Scientist: The target is a predicted GNAT superfamily acetyltransferase from Aquisalimonas, possibly one domain of it: MSNSDTASIRPALPDDAPRLVALQAAYLLGEGGQGQADSASGFLVSGYDEDRYRHFAAVADHFYVGEEDGRVIAFVLAMNSERIAEATPGHQVNHWLLEQYPRPFTLISQVCVAPEAASGGWGRELYNVVRQLAAGRPQFAAIVLDPPNEPSVRFHERVGFHKAFETVGHDGRPRGIWARDLPGCPQS

The starting design is a 68-residue minibinder: SSKKKLLDMVFNVLAHKALRSPKYAGMSVEELKEKIKKAVKEQQEKDKKEGKPIETPSQIFIKRFLKQ

The two are predicted to dock like this:
Amino acid sequence: MSNSDTASIRPALPDDAPRLVALQAAYLLGEGGQGQADSASGFLVSGYDEDRYRHFAAVADHFYVGEEDGRVIAFVLAMNSERIAEATPGHQVNHWLLEQYPRPFTLISQVCVAPEAASGGWGRELYNVVRQLAAGRPQFAAIVLDPPNEPSVRFHERVGFHKAFETVGHDGRPRGIWARDLPGCPQS
Amino acid sequence: SSKKKLLDMVFNVLAHKALRSPKYAGMSVEELKEKIKKAVKEQQEKDKKEGKPIETPSQIFIKRFLKQ
Repeated sequence: MSNSDTASIRPALPDDAPRLVALQAAYLLGEGGQGQADSASGFLVSGYDEDRYRHFAAVADHFYVGEEDGRVIAFVLAMNSERIAEATPGHQVNHWLLEQYPRPFTLISQVCVAPEAASGGWGRELYNVVRQLAAGRPQFAAIVLDPPNEPSVRFHERVGFHKAFETVGHDGRPRGIWARDLPGCPQS
Repeated sequence: SSKKKLLDMVFNVLAHKALRSPKYAGMSVEELKEKIKKAVKEQQEKDKKEGKPIETPSQIFIKRFLKQ
């Protein structure tokens, strides 16, 4: 699928929240492992409700949607380290990272692409926009290791991330922390 | 021209962020995109002529459109 003149990326708005919940739903790893995953995001072990997306639309540093033909078909949610503690209080992985790596950095929390648009390069484009707007900050993403989230790992490595750390989430599942643009590391 | 497309998407995001400020109320997204593009081009050309590190669009946007 080629990008058309009707394709754009813009900040998420509170009124996008119901659509974002719907997009997320395709990728949630439900009971029995029945979630659908695209090649960009793999699956999600947990998600946010509509009120949380409305909140992030107001406060997150990087919350962008992809639109095509007037329809939201993809999004990325990320936050700068200066805001993580306030915006995600008690989040074990996020706070572990704040202790392990010096600020400033950007943490990418979610990327979702509508299944019907999965081969259109939206995940890469959204991550490219985040990289530009991170303004020199290294970027991190936490990926569940058990069960293995191979599509997410492949996507992140394709866009220049490498595994930098491991830790354990609140849910007891191991997380790998992928990073790109670390000081002194090769740029991809 | 994927770099040109990426920059267009970046400027679109920046224009929408700027519209949240009452300072730019009444401007269209397209007008603000062009204003931001012009400011970025002018600053980067100045940086280059002065031998300074070239500031990114995000850095220039923060300084010229968000700070004050």

How does it sit on the target?

Colleague: All structures and binding outcomes here are computed, not measured. The binder docks mainly through helix 1. Its Leu6 lies against target Asn128, Val129 and Gln132, Met9 against Ile9, and Val10 against Gln132. Binder Asn12 hydrogen-bonds to the backbone of Ile9, in a target strand, while Val13 nestles among target Ile9, Arg10, Pro11, Tyr64 and Leu133.

Further along, binder His16 rests on target Arg10 and Pro11, and Lys17 lies against target Tyr64 while hydrogen-bonding to the Asp61 backbone. Binder Leu14 and, from helix 3, Ser58 both meet target Leu133.

Scientist: What does N12G do in helix 1?

Colleague: Predicted affinity decreases. Glycine has no side chain to bond with the target's Ile9 backbone, and it may also loosen the helix. Binder Val10 gains contact with target Leu133, apparently without compensating.

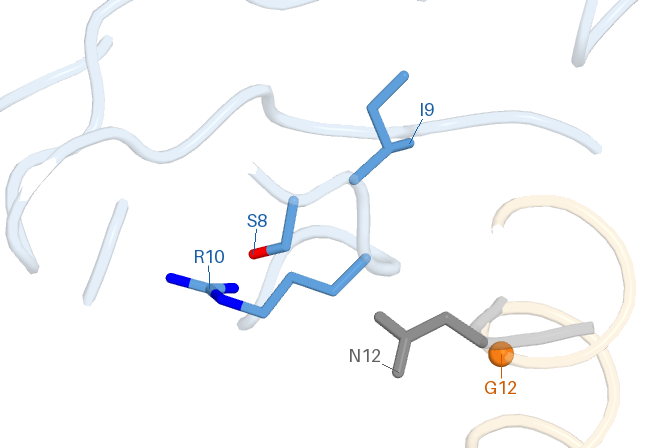
N12G beside target Ser8, Ile9 and Arg10, with the old side chain gray, the new residue orange and the target's residues blue. The close-ups each come from a single predicted structure, whose polar contacts are dashed; a bond that most other predictions lack is treated as absent in the text.

Scientist: And N12E, L14Q and S58P together?

Colleague: Predicted binding is much weaker. Binder Glu12 only grazes target Ile9, without the hydrogen bond. Gln14 still meets target Leu133, and Pro58 reaches target Gln132, Leu133 and Ala135. New hydrogen bonds link binder Lys17 to target Tyr64 and binder Arg20 to the target's Ala57 backbone. The lost bond may outweigh these gains, but no substitution is isolated.

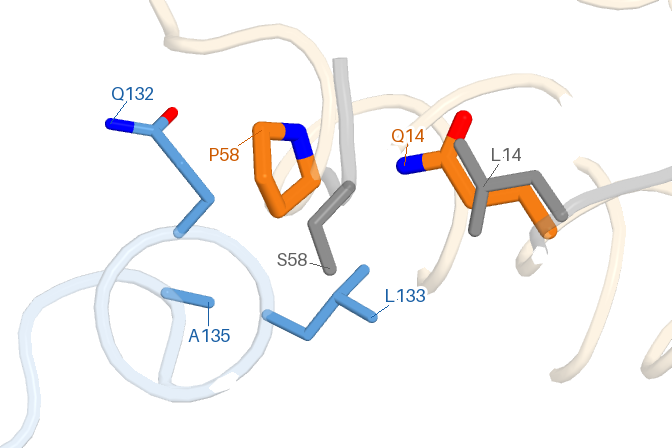
S58P and L14Q with target Gln132, Leu133 and Ala135.

Scientist: What about N12L alone?

Colleague: It is predicted to weaken binding greatly. Leucine merely brushes target Ser8 and Ile9, and its side chain cannot hydrogen-bond. Glycine, glutamate and leucine all lose the same bond, suggesting that this stretch of backbone suits asparagine's amide.

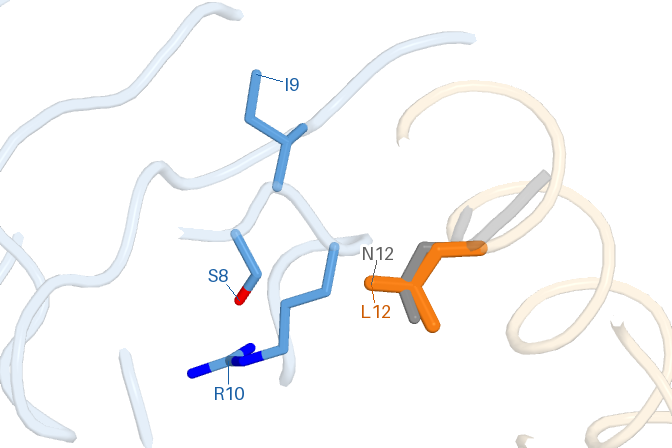
N12L with target Ser8, Ile9 and Arg10.

Scientist: How does M9F, a helical turn earlier, fare?

Colleague: Predicted affinity increases, and this variant becomes the incumbent. Where methionine lies against target Ile9, phenylalanine also covers Ser8 and Glu125. Its broad, rigid ring probably fills the space between the target's strand and helix more fully.

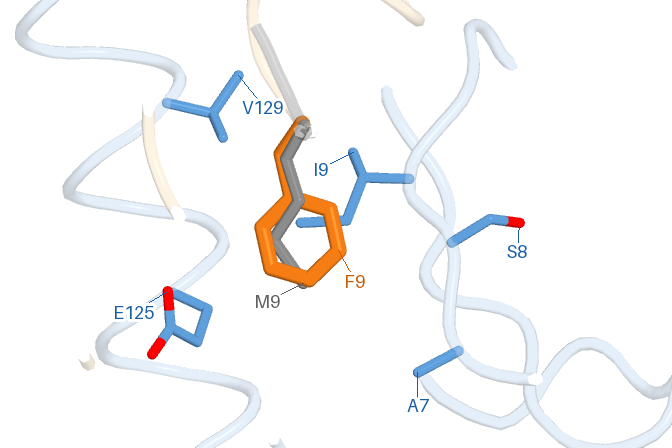
M9F with target Ala7, Ser8, Ile9, Glu125 and Val129.

Scientist: From that incumbent, what happens with L6M, F9Q and S58W?

Colleague: Predicted binding is sharply reduced. Binder Met6 keeps target Asn128 but loses Val129 and Gln132. Gln9 hydrogen-bonds to the target backbone at Ala7 and Ile9, yet gives up Glu125. Trp58 settles against target Leu133 and Ala135, which serine only skims in the incumbent, and binder Lys17 loses its bond to target Asp61. The new contacts seem unable to repay the lost ones.

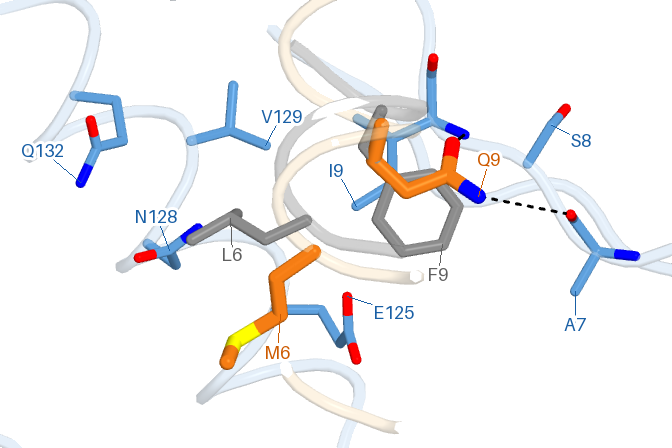
F9Q and L6M with target Ala7, Ile9, Glu125, Asn128, Val129 and Gln132.

Scientist: What about S1V at the binder's tip, with F9D and R20E in helix 1?

Colleague: Predicted affinity decreases steeply. Binder Asp9 still touches target Ile9, but replaces the ring with a negative charge near target Glu125, which probably repels it. Val1 just brushes that glutamate. Glu20 loses arginine's light contacts with target Pro11, Ala12 and Ala57, and binder Lys17 lets go of target Asp61 and Tyr64, so several causes are possible.

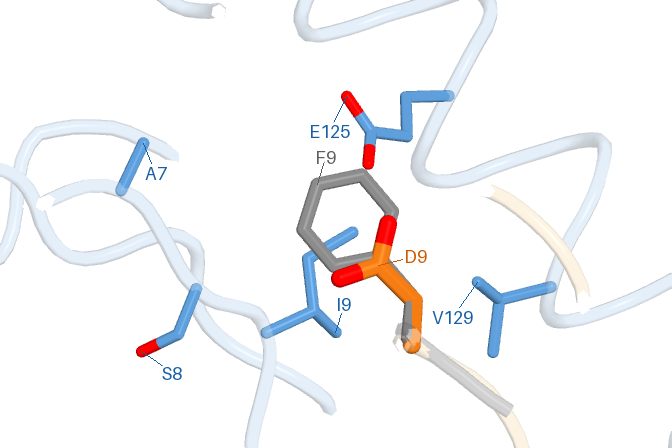
F9D with target Ser8, Ile9 and Glu125.

Scientist: And S58P by itself, in helix 3?

Colleague: Predicted binding is essentially unchanged, so the incumbent stays. Proline rests on target Leu133, replacing serine's glancing contacts with Gln132, Leu133 and Ala135, apparently an even trade.

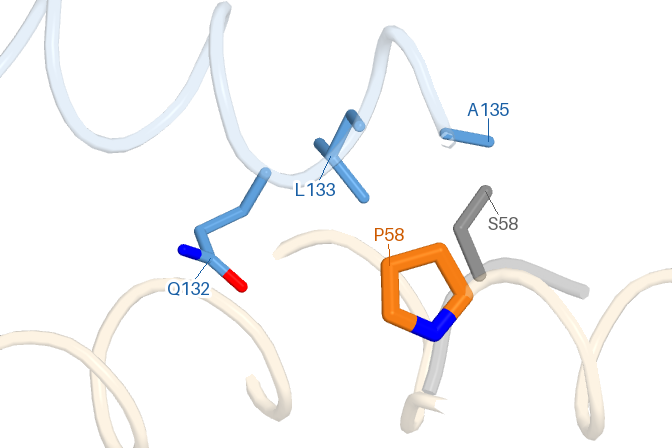
S58P with target Gln132, Leu133 and Ala135.

Scientist: What comes of L6F, K17G and R20M, all in helix 1?

Colleague: Predicted binding is far weaker. The variant cannot be placed reliably on the target, so its contacts are unknown. Glycine removes the lysine that engages target Asp61 and Tyr64, and phenylalanine might crowd the target helix around Asn128, but both explanations are conjecture.

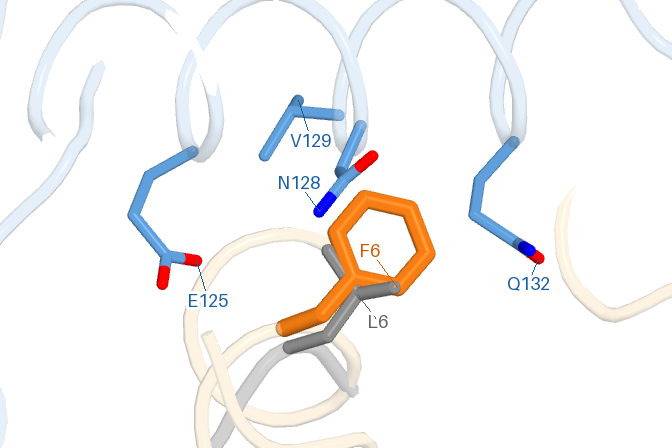
L6F, with the variant laid onto the incumbent's pose, near target Glu125, Asn128, Val129 and Gln132.

Scientist: How about T56S, P57I and S58P, where a loop enters helix 3?

Colleague: Together they are predicted to strengthen binding, and all three join Phe9 in the new incumbent. Binder Pro58 lies against target Leu133 and Ala135, Ser56 newly grazes Ala135, and Val10 gains Leu133. Ile57, like the proline it replaces, makes no lasting contact. Since S58P alone is neutral, its neighbours may help seat the proline, though their separate roles are unresolved.

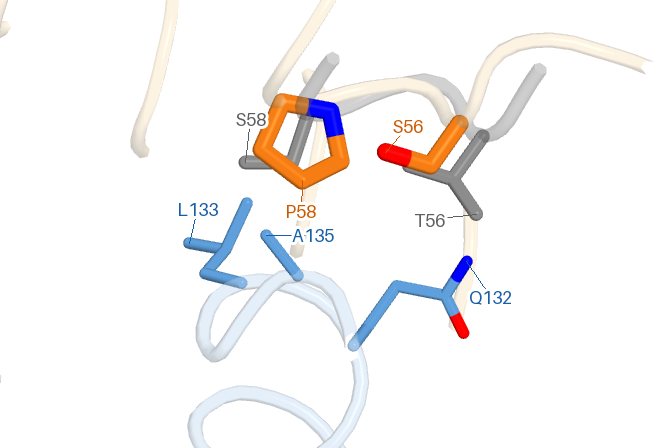
S58P and T56S with target Gln132, Leu133 and Ala135.

Scientist: What does K17P do to this incumbent?

Colleague: Predicted affinity decreases greatly, and no dependable pose emerges. Proline cannot reproduce lysine's reach to target Asp61 and Tyr64, and, lacking a backbone amide hydrogen, it probably disrupts helix 1 too.

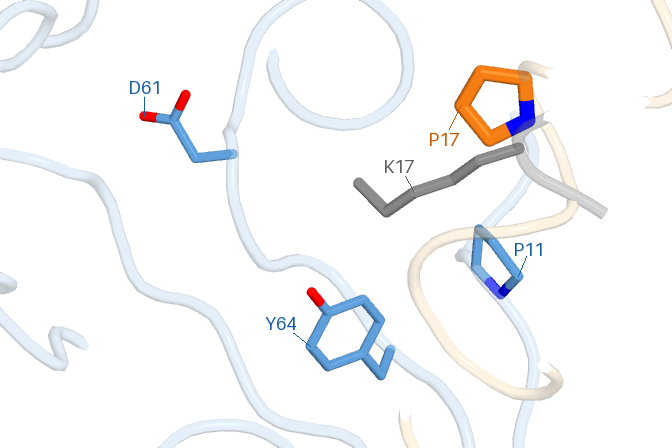
K17P, with the variant laid onto the incumbent's pose, near target Pro11, Asp61 and Tyr64.

Scientist: And E30H, in helix 2?

Colleague: Predicted binding is about the same. Neither side chain makes a stable contact with the target, and the incumbent keeps Glu30.

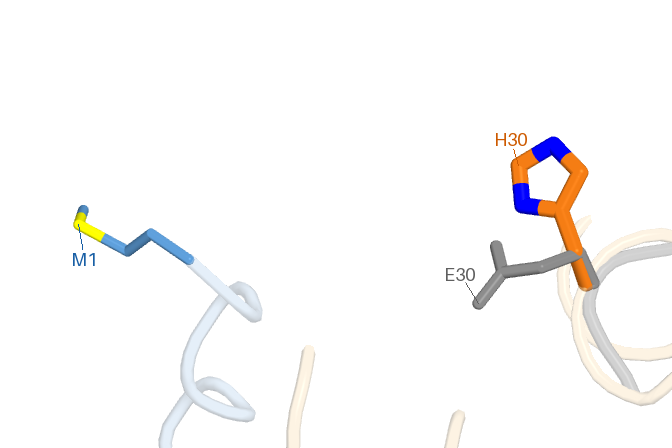
E30H with target Met1.

Scientist: What about F9A, I57Q and P58L?

Colleague: The combination is predicted to weaken binding severely. Binder Ala9 retains target Ile9 but loses Ser8 and Glu125. Leu58 meets target Gln132 instead of Leu133 and Ala135, while Gln57 remains off the interface. Binder Val13 also loses target Leu133, so poorer packing in both helices may contribute.

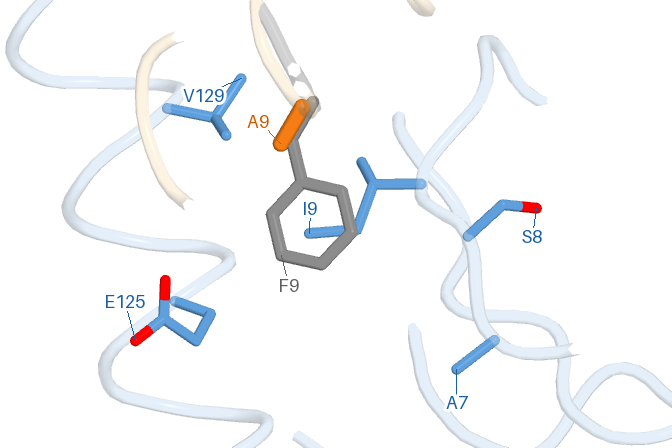
F9A with target Ser8, Ile9 and Glu125.

Scientist: What does F9T do on its own?

Colleague: Predicted binding is reduced. Threonine keeps only target Ile9 of the ring's partners. Binder Val10 loses target Val129 and binder Val13 loses target Leu133, although Arg20 gains a hydrogen bond to the target's Ala12 backbone. The ring may therefore help seat its neighbours as well as making its own contacts.

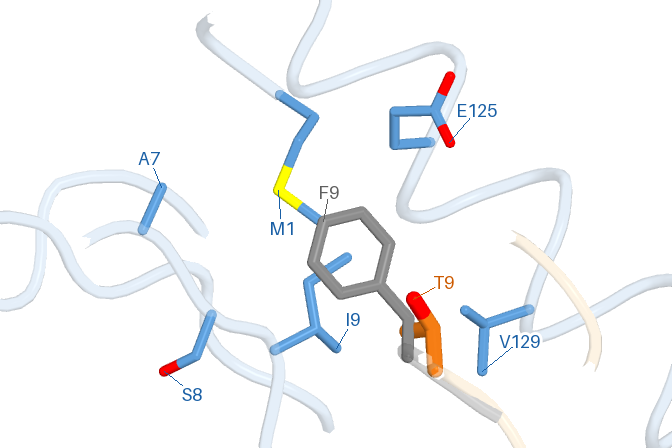
F9T with target Ser8, Ile9, Glu125 and Val129.

Scientist: How do L6M, H16T and E30K fare?

Colleague: Predicted affinity decreases. The incumbent's Leu6 contacts target Asn128 and Val129, whereas methionine swaps Val129 for Gln132. In the same helix, the smaller Thr16 keeps target Pro11 but loses Arg10, and binder Lys17 picks up Pro11. Lys30 makes no steady contact, which points tentatively to binder position 6, 16 or both.

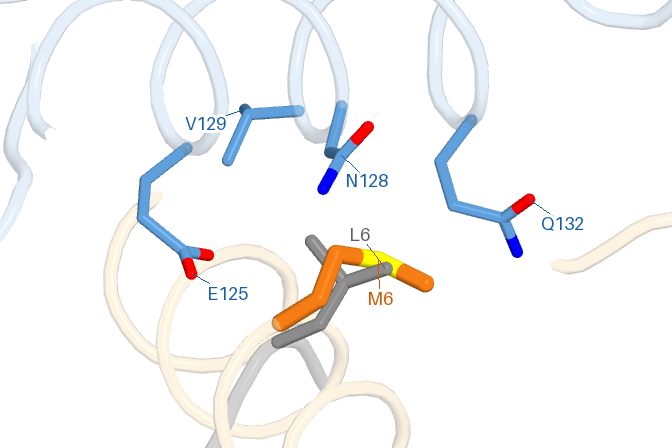
L6M with target Glu125, Asn128, Val129 and Gln132.

Scientist: And N12R, H16S and E30D?

Colleague: Predicted binding is weaker. Binder Arg12 skims target Ile9 without the backbone bond, Ser16 holds target Pro11 but not Arg10, and Val13 loses target Leu133. Asp30 stays off the interface. The losses at binder positions 12 and 16 are plausible causes, but cannot be separated here.

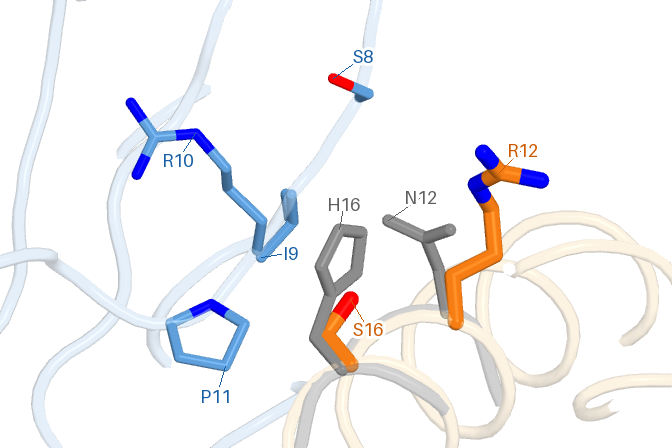
H16S and N12R with target Ser8, Ile9, Arg10 and Pro11.

Scientist: Which design is best overall?

Colleague: The incumbent carrying M9F, T56S, P57I and S58P. Its predicted binding is much stronger than the starting design's, and its interface is modelled with confidence: SSKKKLLDFVFNVLAHKALRSPKYAGMSVEELKEKIKKAVKEQQEKDKKEGKPIESIPQIFIKRFLKQ

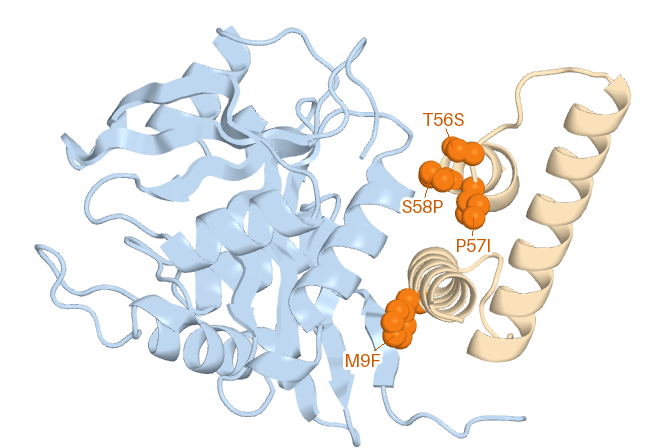
The final complex, with the target pale blue, the binder pale orange and the side chains that differ from the start as orange spheres.

Scientist: So what does this target want from a binder?

Colleague: The predictions favor an unbroken helix with phenylalanine at binder position 9, spanning target Ser8, Ile9 and Glu125, and asparagine at 12, bonding to the Ile9 backbone. Single substitutions support both. They also favor Lys17 against target Asp61 and Tyr64, though its only replacements are helix breakers.

Support for binder Leu6, His16 and the Ser56, Ile57, Pro58 segment comes from combined substitutions. Binder Val10, Val13 and Leu14 provide nonpolar packing around target Leu133, but none is varied alone, and position 30 appears to matter little.

The predictions argue against small, polar or acidic residues at binder position 9, losing the hydrogen bond at 12, glycine or proline within the contact helix and, less certainly, short side chains at 16.